# Reading an Antibody Interface on a PqqD Family Protein

The target is a PqqD family protein from Bacteria, and the sequence may be one domain of it: MAERTQPNKICRPREDLGIERIEDDLLILDKRNQKVHQLNTTASVIWANIIAGQETDGIVREIVETFDISPEVASQDVTRIVDEFCALGLLENPAEHSNH

The starting antibody, with residues numbered sequentially along each chain: VH: EVQLVESGGGLIQPGGSLRLSCAASGLTLSDYSMHWVRQAPGKGLEWVSVLLKIGNARYADSVKGRFTISRNNSKNTLYLQMNSLRAEDTAIYYCARLSSSGLDSWGQGTLVTVSS VL: DIQMTQSPSSVSASVGDRVTITCRASQGIYSLVAWYQQKPGKAPQLLIYAASNLQSGVPPRFSGSGSGTDFTLTITSLQPEDFASYYCQQDFSPLKLTFGGGTKVEIK

The two are predicted to dock like this:
């Protein structure tokens, strides 16, 4: 029985995004897909840390310190929000550019 | 017309405590993230702390554990509680409002001098 | 933390000159840079936000440009009232703002 090979994805922010700040929150301008994404404060912090090259553990620590939540909840939130960024096409694997 | 007025600065010995106030008019403090920024004599601007409009706070590493930012919504006043003061905390302290246009409203500043 | 490296630290210029101040971020911050003017004895005032947008009331001789890591503030016809210190500031990180070291503009 062959298991699916899990791809080794390194998801990185697309370089063709526009970013604006609305008070504490970031607004992502995706001209390629003609979409605008308004991030809440938690998602904005996660996005900024991804851009800074922080690993998941570092992002979780920032969220725990900032938002008064348990490490378990923070880890779940970071995972969910990063997955949403990937699903929205805001993060990409360089090896998969031509698939879109 | 937005106005921010800082007060509570003064001369204090090392290890002492002060509480700075920033009284606001023409805006509701809880609608904005509010910042403290300081400037040592003859030096540049240094960010100190933020109170996010959601109520959470962050601090520069140089003041973490010693300073506490807070607000009283009914008085529309921002505070900076400064404990364990050091000579390097000597500065003019400004409060400022963060809008989508950056720090677009600043108070006049209040001088804190930490000296033996 | 995002470091902002500002240059020059000072400049002497004549009235009417073009003055250019640069600021480099330690990482990409898109266009999320603000510029402030501080006259002696006064609080800073916002000049430019989002790299290139003039704040209301700012004279049109001021302009800003740049994106990514490299940003520029330009004064196209220096006036005597422009004697001041100028600071860039990243506002990309919502939790920690950082300022450049400042540029003192002196009028000859």
């Amino acid at each position: 029985m062959a298991e699916r090979t899990q791809p080794n994805k390194i998801c990185r922010p697309r370089e063709d995004l526009g970013i604006e700040r609305i008070e504490d929150d970031l607004l992502i301008l995706d001209k390629r897909n003609q979409k605008v994404h308004q991030l809440n404060t938690t998602a904005s912090v996660i996005w900024a840390n991804i851009i800074a090259g922080q690993e998941t553990d570092g992002i979780v620590r920032e969220i725990v310190e900032t938002f008064d939540i348990s490490p378990e909840v923070a880890s779940q939130d970071v995972t969910r929000i990063v997955d949403e960024f990937c699903a929205l096409g805001l993060l990409e694997n360089p090896a998969e550019h031509s698939n879109h | 017309e937005v106005q921010l007025v800082e007060s509570g600065g003064g001369l204090i010995q090392p290890g002492g405590s002060l509480r700075l106030s920033c009284a606001a008019s023409g805006l509701t403090l809880s609608d904005y993230s509010m910042h403290w920024v300081r400037q040592a004599p003859g030096k540049g601007l240094e960010w100190v702390s933020v109170l996010l409009k959601i109520g959470n706070a962050r601090y520069a590493d140089s003041v973490k554990g010693r300073f506490t930012i807070s607000r009283n919504n009914s008085k529309n006043t921002l505070y900076l509680q400064m404990n364990s003061l050091r000579a390097e905390d000597t500065a003019i302290y400004y409060c400022a409002r963060l809008s989508s246009s950056g720090l677009d409203s600043w108070g006049q500043g209040t001088l804190v001098t930490v000296s033996s | 933390d995002i470091q902002m490296t500002q240059s020059p630290s000072s400049v002497s210029a004549s009235v009417g000159d073009r003055v250019t101040i640069t600021c480099r971020a330690s990482q990409g911050i898109y266009s999320l840079v603000a510029w402030y003017q501080q006259k002696p004895g006064k609080a800073p005032q916002l000049l430019i936000y989002a790299a290139s947008n003039l704040q209301s009331g700012v004279p049109p001789r001021f302009s800003g440009s740049g994106s990514g890591t490299d940003f520029t503030l330009t004064i196209t016809s220096l006036q005597p009232e422009d004697f001041a210190s100028y600071y860039c500031q990243q506002d990309f990180s919502p939790l920690k703002l950082t300022f450049g070291g400042g540029t003192k503009v002196e009028i000859k």

Every structure here is modelled, and every verdict on binding comes from a computed estimate of interface quality, not from a measurement.

## Light-Chain Loops CDR-L3 and CDR-L1

In round one, what does light-chain p.Lys96Tyr do, at a CDR-L3 position that has no lasting contact with the target?

Prediction: the replacement ranks better than the start and becomes the current lead. Tyr96 makes no lasting contact either. Nearby, light-chain Pro94 gains contact with the target's Ser44 and Val45, and heavy-chain Ile54 reaches Thr41, while heavy-chain Arg58 loses its salt bridge with Glu65. These shifts do not clearly explain the gain.

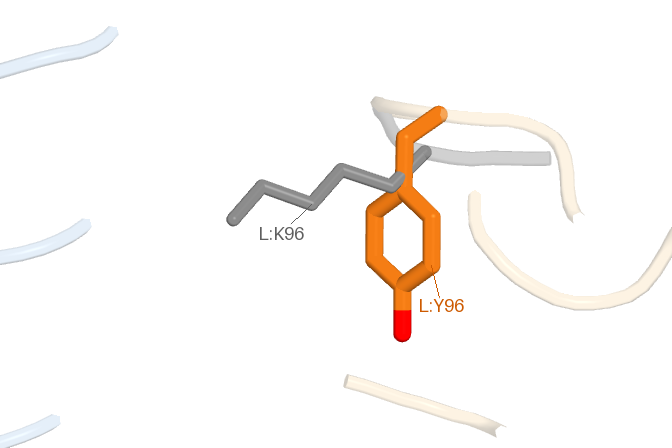
Light-chain p.Lys96Tyr, with the old side chain in gray and the new one in orange; no target residue, which would be blue, is close enough to be drawn. In every panel, a dashed line is a polar contact in that particular model; some don't hold up in repeat predictions, and the text doesn't count them.

Round two joins three replacements: heavy-chain p.Leu52His, light-chain p.Tyr30Phe and light-chain p.Phe92Ala. Can the interface take all three?

Prediction: the combination is strongly deleterious, and the current lead stays. Before the change, Tyr30 lies against the target's Ile19 and Ile51, Phe92 against Ala48 and Ile51, and Leu52 only grazes Asp24 and Thr66. Afterwards the model settles on no dependable placement for any of the three. Lost hydrophobic bulk at position 92 may contribute, but the round cannot divide the blame.

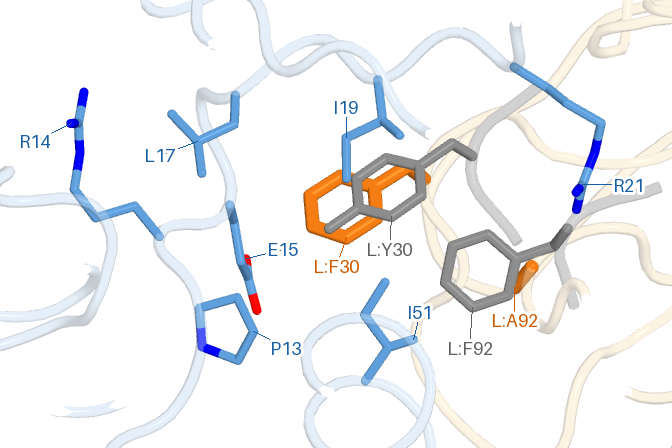
Light-chain p.Tyr30Phe and p.Phe92Ala, drawn with target residues including Arg14, Ile19, Arg21 and Ile51.

Round three takes CDR-L1 alone. What if light-chain p.Tyr30Ile puts an aliphatic side chain where the aromatic one sits?

Prediction: this single replacement scores far below the current lead, which is kept. Tyr30 rests on the target's Ile19 and Ile51, whereas Ile30 has no reliably modelled position. Ile is hydrophobic too, so the likely inference is that the aromatic ring or the hydroxyl matters here.

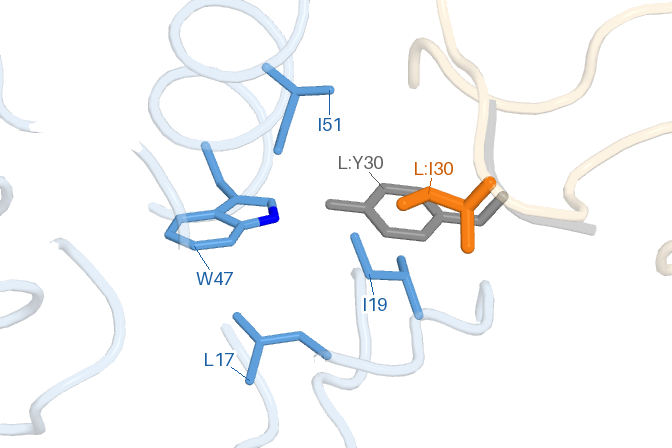
Light-chain p.Tyr30Ile beside the target's Leu17, Ile19, Trp47 and Ile51.

Round four combines heavy-chain p.Lys53Arg, light-chain p.Phe92Leu and light-chain p.Ser93Phe. Do they add up to a change?

Prediction: together they are neutral, and the current lead is unchanged. Arg53 trades a salt bridge with the target's Glu23 for one with Asp24, keeping its positive charge among acidic residues. Leu92 touches Leu26 and Ile51, and Phe93 reaches Ala48 and Asn49. The backbone hydrogen bonds from positions 92 and 93 to Arg21 disappear. Contacts are both won and lost, so no single replacement can be judged.

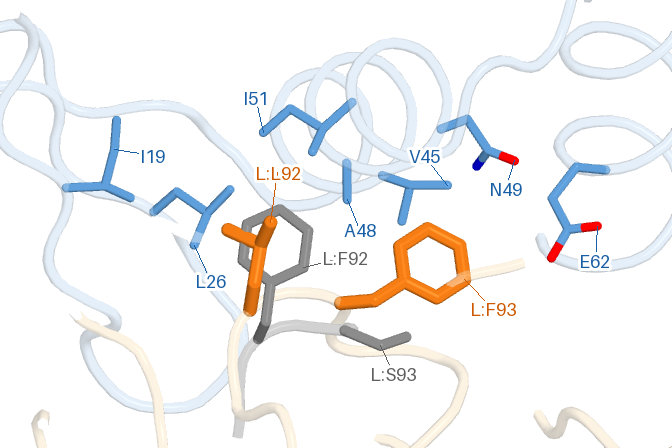
Light-chain p.Phe92Leu and p.Ser93Phe, with target residues including Leu26, Ala48, Asn49 and Ile51.

Round five returns to position 92. What does a larger aromatic side chain do there, in light-chain p.Phe92Trp?

Prediction: it is severely damaging, and the current lead stands. Phe92 sits against the target's Ala48 and Ile51, but Trp92 finds no trustworthy placement. Its size is a plausible reason, inferred rather than shown.

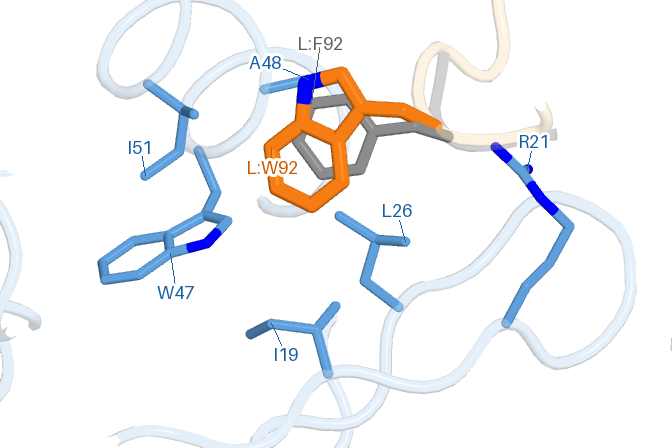
Light-chain p.Phe92Trp near the target's Leu26, Trp47, Ala48 and Ile51.

## Heavy-Chain Loops at the Charged Residues

Round six asks about one hydroxyl. What happens when heavy-chain p.Ser33Ala removes it from CDR-H1?

Prediction: the replacement ranks worse, so the current lead keeps Ser33. Ser33 hydrogen-bonds to the target's Asp24, and Ala33 only brushes that residue. Light-chain Leu95 also lets go of Thr66. The inference is simple: Ala has no polar group to offer Asp24.

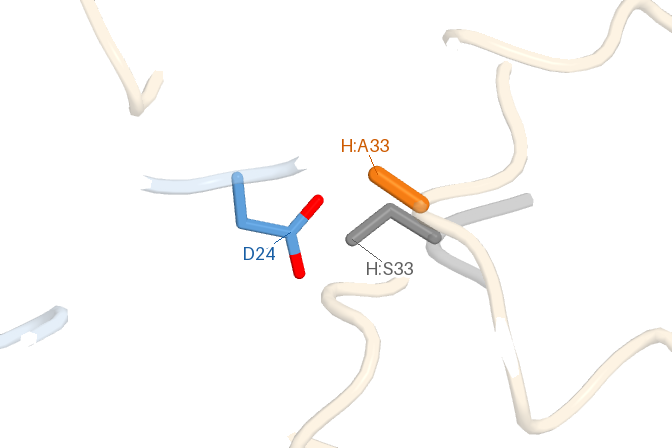
Heavy-chain p.Ser33Ala facing the target's Asp24.

In round seven, does trimming a hydrophobic side chain in CDR-H3 matter, as in heavy-chain p.Leu98Val?

Prediction: it is tolerated, with no real change, and the current lead keeps Leu98. Leu98 has only slight contact with the target's Arg21, Glu23 and Asp24; Val98 has slight contact with Glu23 alone. Heavy-chain Ser100 still bonds to Glu23's backbone, now through its own backbone instead of its side chain. The two hydrophobic side chains are probably similar enough to substitute here.

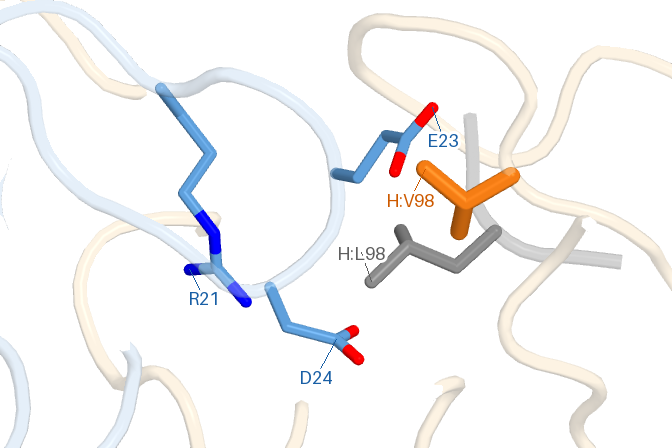
Heavy-chain p.Leu98Val by the target's Arg21, Glu23 and Asp24.

Round eight brings heavy-chain p.Arg58Lys, light-chain p.Asp91Ser and light-chain p.Pro94Ile together. What is the balance?

Prediction: neutral, and the current lead remains. Lys58 keeps the salt bridge with the target's Glu62, adds one with Glu65 and still hydrogen-bonds to Thr66. Ser91 loses the salt bridge with Arg21 but keeps its backbone hydrogen bond to it. Ile94 moves from Ser44, Val45 and Ala48 to Arg21 and Asp24, and light-chain Tyr96 gains a hydrogen bond to Glu62. Retained positive charge at position 58 may help the set hold even, though the three effects cannot be separated.

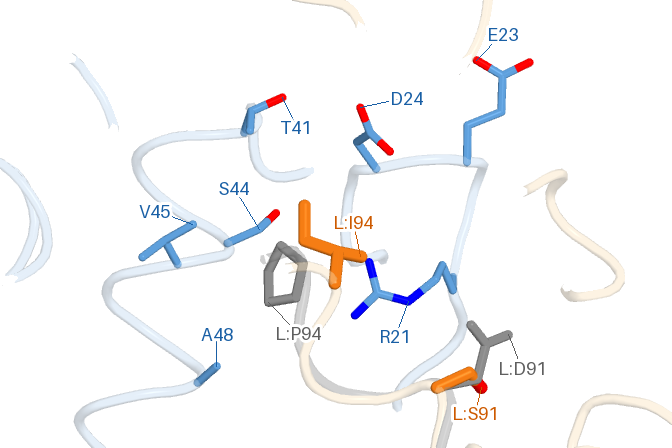
Light-chain p.Asp91Ser and p.Pro94Ile, with target residues including Arg21, Asp24, Val45 and Ala48.

Round nine stays at that CDR-H2 position. Can an aromatic side chain stand in for the charged one, in heavy-chain p.Arg58Tyr?

Prediction: it is strongly deleterious, and the current lead keeps Arg58. Arg58 forms a salt bridge with the target's Glu62 and both hydrogen-bonds to and lies against Thr66. Tyr58 has no position the model can support. Missing positive charge beside acidic residues is the likely reason.

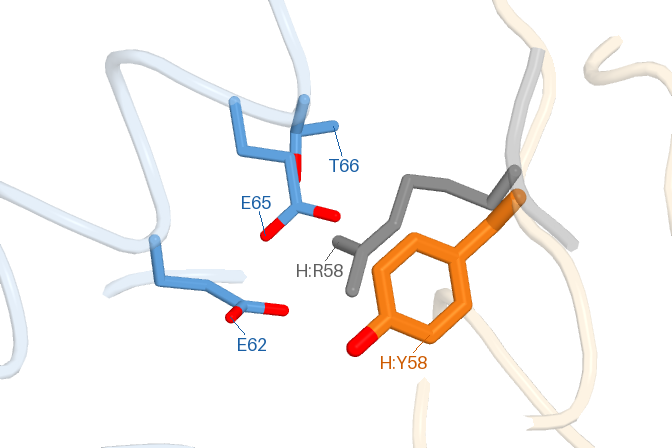
Heavy-chain p.Arg58Tyr near the target's Glu62, Glu65 and Thr66.

## Light-Chain Contacts with Strands and Helices

Round ten isolates a replacement already seen in company. What does light-chain p.Phe92Leu do by itself?

Prediction: it is advantageous, and the design carrying Leu92 becomes the current lead. Leu92 touches the target's Leu26, Ala48 and Ile51, although the backbone hydrogen bond to Arg21 is gone. Heavy-chain Arg58 regains its salt bridge with Glu65, and light-chain Ile2 meets Ala52. A compact aliphatic side chain may suit these small and aliphatic neighbors.

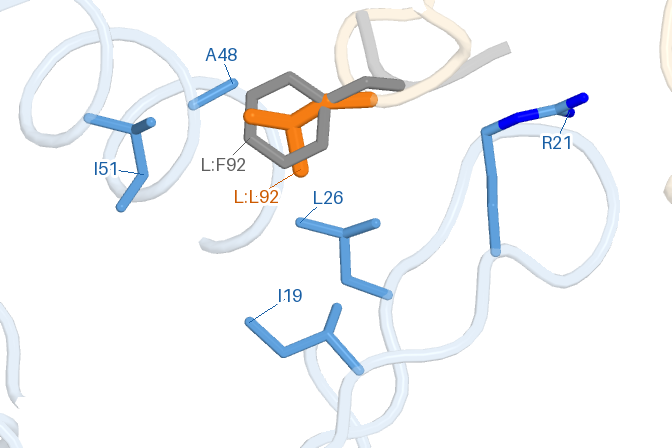
Light-chain p.Phe92Leu among the target's Leu26, Ala48 and Ile51.

In round eleven, would a ring improve CDR-L1 at light-chain p.Leu32Phe?

Prediction: it scores far below the current lead, which keeps Leu32. Yet Phe32 has more neighbors: Leu32 meets the target's Ile19 and Glu20, and Phe32 adds Arg21 and Leu26. Elsewhere, light-chain Tyr30 loses Glu15 and its hydrogen bond to Arg14's backbone, and heavy-chain Leu98 loses Arg21. The larger ring may disturb its surroundings, but the contacts only partly account for so large a drop.

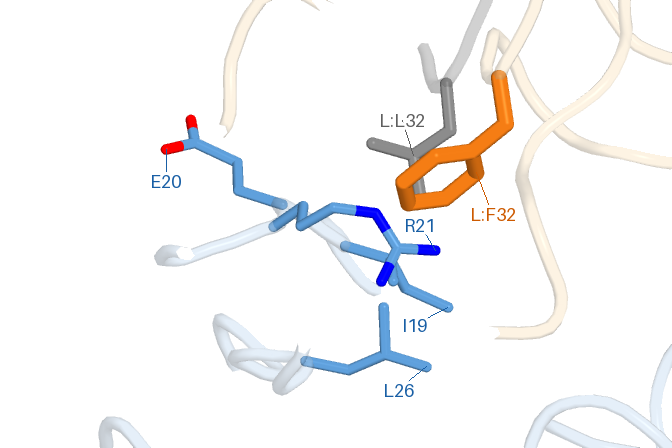
Light-chain p.Leu32Phe beside the target's Ile19, Glu20, Arg21 and Leu26.

## Both Chains Around Asp24 and Glu62

Round twelve alters three heavy-chain loops at once: p.Ser33Tyr/p.Leu52Tyr/p.Leu98Asp. How does the interface respond?

Prediction: the trio is severely damaging, and the current lead stays. It gives up Ser33's hydrogen bond to the target's Asp24 and Leu98's contact with Arg21, while Leu52 had little contact to lose. None of the new side chains is placed with confidence. Crowding by the two Tyr residues is possible, but no one replacement can be blamed.

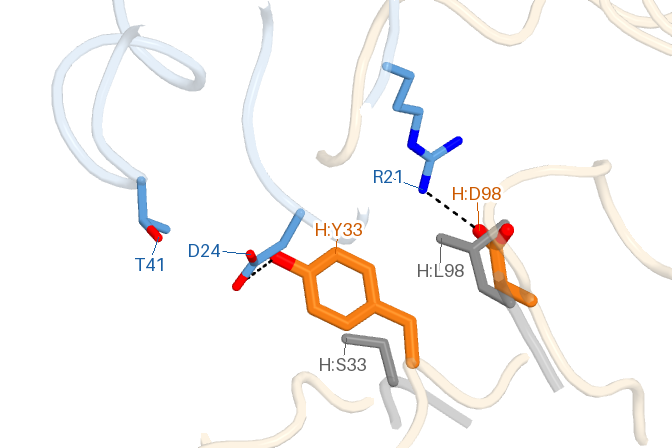
Heavy-chain p.Ser33Tyr and p.Leu98Asp, with the target's Arg21, Asp24 and Thr41.

Round thirteen combines heavy-chain p.Asp31Ser, light-chain p.Val33Leu and light-chain p.Pro94Ile. Two of these positions lie away from the target, so can the set matter?

Prediction: it is beneficial, and the triple variant becomes the current lead. Positions 31 and 33 have no lasting target contact before or after, and Ile94 touches the target's Asp24 just as Pro94 does. The visible gain is at light-chain Tyr96, which now hydrogen-bonds to Glu62 and lies against it. That bond also appears with Ile94 in round eight, a suggestive pattern that still does not isolate the cause.

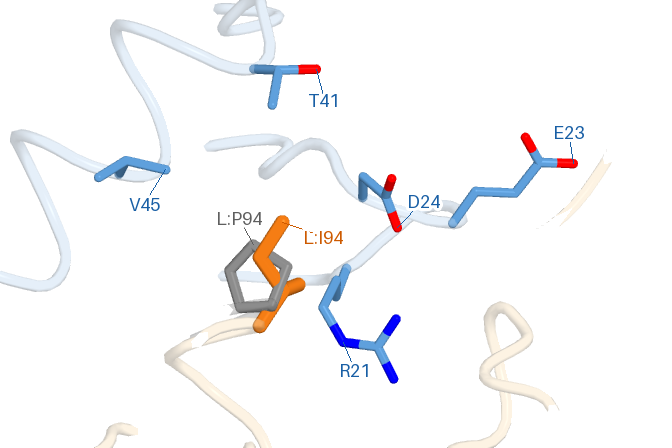
Light-chain p.Pro94Ile, with target residues including Arg21, Asp24 and Val45.

Round fourteen asks how much of light-chain Tyr30 is needed. Will the small polar side chain of p.Tyr30Ser do?

Prediction: it ranks worse, and the current lead keeps Tyr30. The Tyr side chain hydrogen-bonds to the backbone of the target's Arg14 and touches Glu15, Leu17, Ile19 and Ile51. Ser30 keeps only Ile19, with a hydrogen bond to that residue's backbone. Its small size probably explains the lost reach.

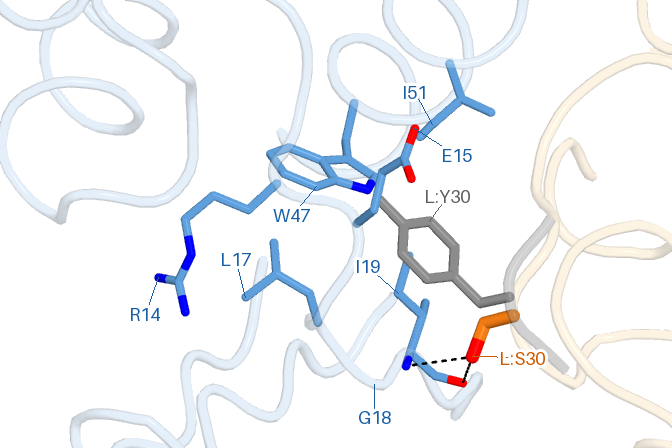
Light-chain p.Tyr30Ser near target residues including Arg14, Leu17, Ile19 and Ile51.

In round fifteen, the target's Glu62 is close to CDR-L3. Does light-chain p.Leu95Arg profit from that?

Prediction: no, it is strongly deleterious, and the current lead keeps Leu95. Arg95 does form a salt bridge with Glu62, but the contact with Val45 is lost. Light-chain Tyr30 also loses its hydrogen bond to Arg14's backbone, and heavy-chain Arg58 its contact with Thr66. A charged side chain is probably a poor match for hydrophobic Val45.

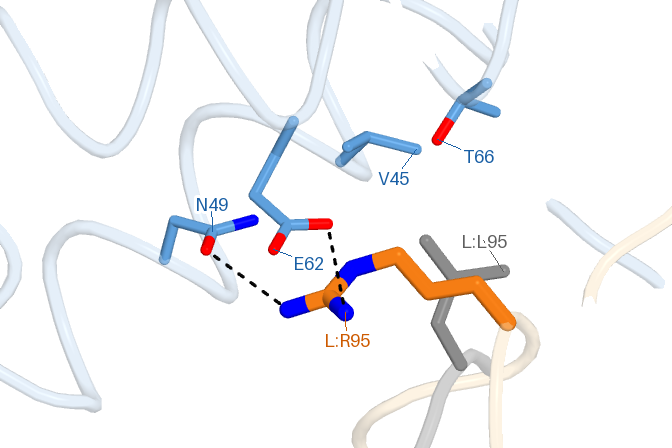
Light-chain p.Leu95Arg with the target's Val45, Asn49, Glu62 and Thr66.

## Heavy-Chain CDR-H2 Against the Helices

Round sixteen revisits position 58. What follows from heavy-chain p.Arg58Pro?

Prediction: it ranks worse, and the current lead keeps Arg58. Arg58 has salt bridges with the target's Glu62 and Glu65 and rests on Thr66, while Pro58 keeps no lasting contact. Heavy-chain Ser99 also loses its backbone hydrogen bond to Arg21. As with Tyr58, the absent positive charge is the likely reason.

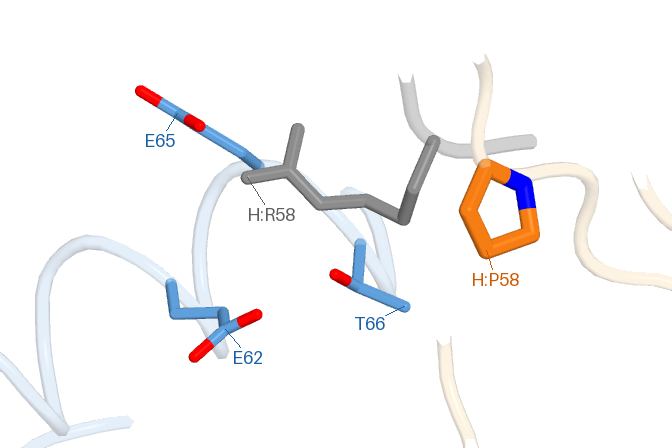
Heavy-chain p.Arg58Pro by the target's Glu62, Glu65 and Thr66.

In round seventeen, does heavy-chain p.Ile54Trp turn a larger surface into a better interface?

Prediction: it is neutral, so the current lead keeps Ile54. Ile54 touches the target's Phe67; Trp54 does too, adding Thr41 and a side-chain hydrogen bond to Thr66's backbone. Heavy-chain Lys53 also gains a salt bridge with Asp24. The contacts do not explain why these additions bring no predicted gain.

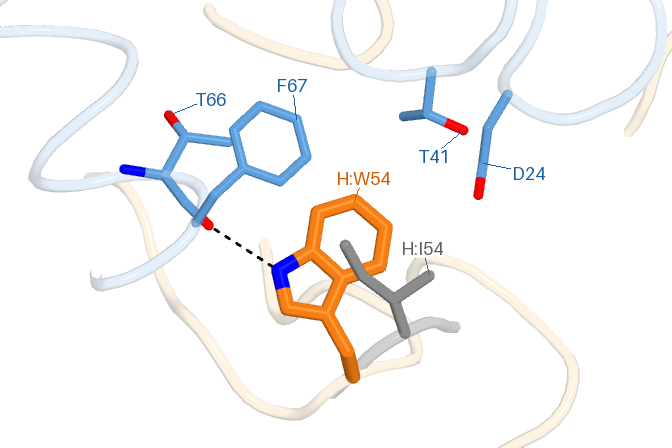
Heavy-chain p.Ile54Trp with the target's Asp24, Thr41, Thr66 and Phe67.

## The Best Design and What This Target Wants

The best design overall is the lead from round thirteen, which is predicted to rank far better than the start. It carries heavy-chain p.Asp31Ser and light-chain p.Val33Leu/p.Phe92Leu/p.Pro94Ile/p.Lys96Tyr: VH: EVQLVESGGGLIQPGGSLRLSCAASGLTLSSYSMHWVRQAPGKGLEWVSVLLKIGNARYADSVKGRFTISRNNSKNTLYLQMNSLRAEDTAIYYCARLSSSGLDSWGQGTLVTVSS VL: DIQMTQSPSSVSASVGDRVTITCRASQGIYSLLAWYQQKPGKAPQLLIYAASNLQSGVPPRFSGSGSGTDFTLTITSLQPEDFASYYCQQDLSILYLTFGGGTKVEIK

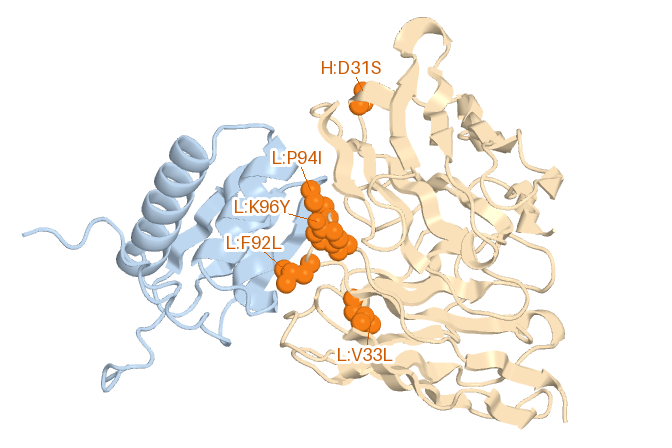
The whole final complex, with the target in pale blue, the binder in pale orange and the side chains that differ from the start as orange spheres.

The predictions favor a positive side chain at heavy-chain position 58, facing the target's Glu62 and Glu65. Arg serves well, Lys is tolerated in a combination, and Tyr and Pro both fail. Heavy-chain position 33 favors a small polar Ser for Asp24. Heavy-chain positions 98 and 54 are more forgiving: Val matches Leu at the first, and Trp matches Ile at the second.

On the light chain, the predictions favor Tyr at position 30, since neither Ile nor Ser replaces it; Phe remains unresolved because it was tried only in a combination. Position 92 favors Leu over Phe, and Trp is best avoided. Leu is also preferred at position 32 over Phe, and at position 95 over Arg, even though Arg gains a salt bridge. Tyr96 is favored over Lys, and Ile94 looks promising, though its own share is unproven.

The broader lesson is to match charge to the acidic residues, keep compact aliphatic side chains on the hydrophobic patch, and be wary of added bulk. More contacts alone do not guarantee a better prediction.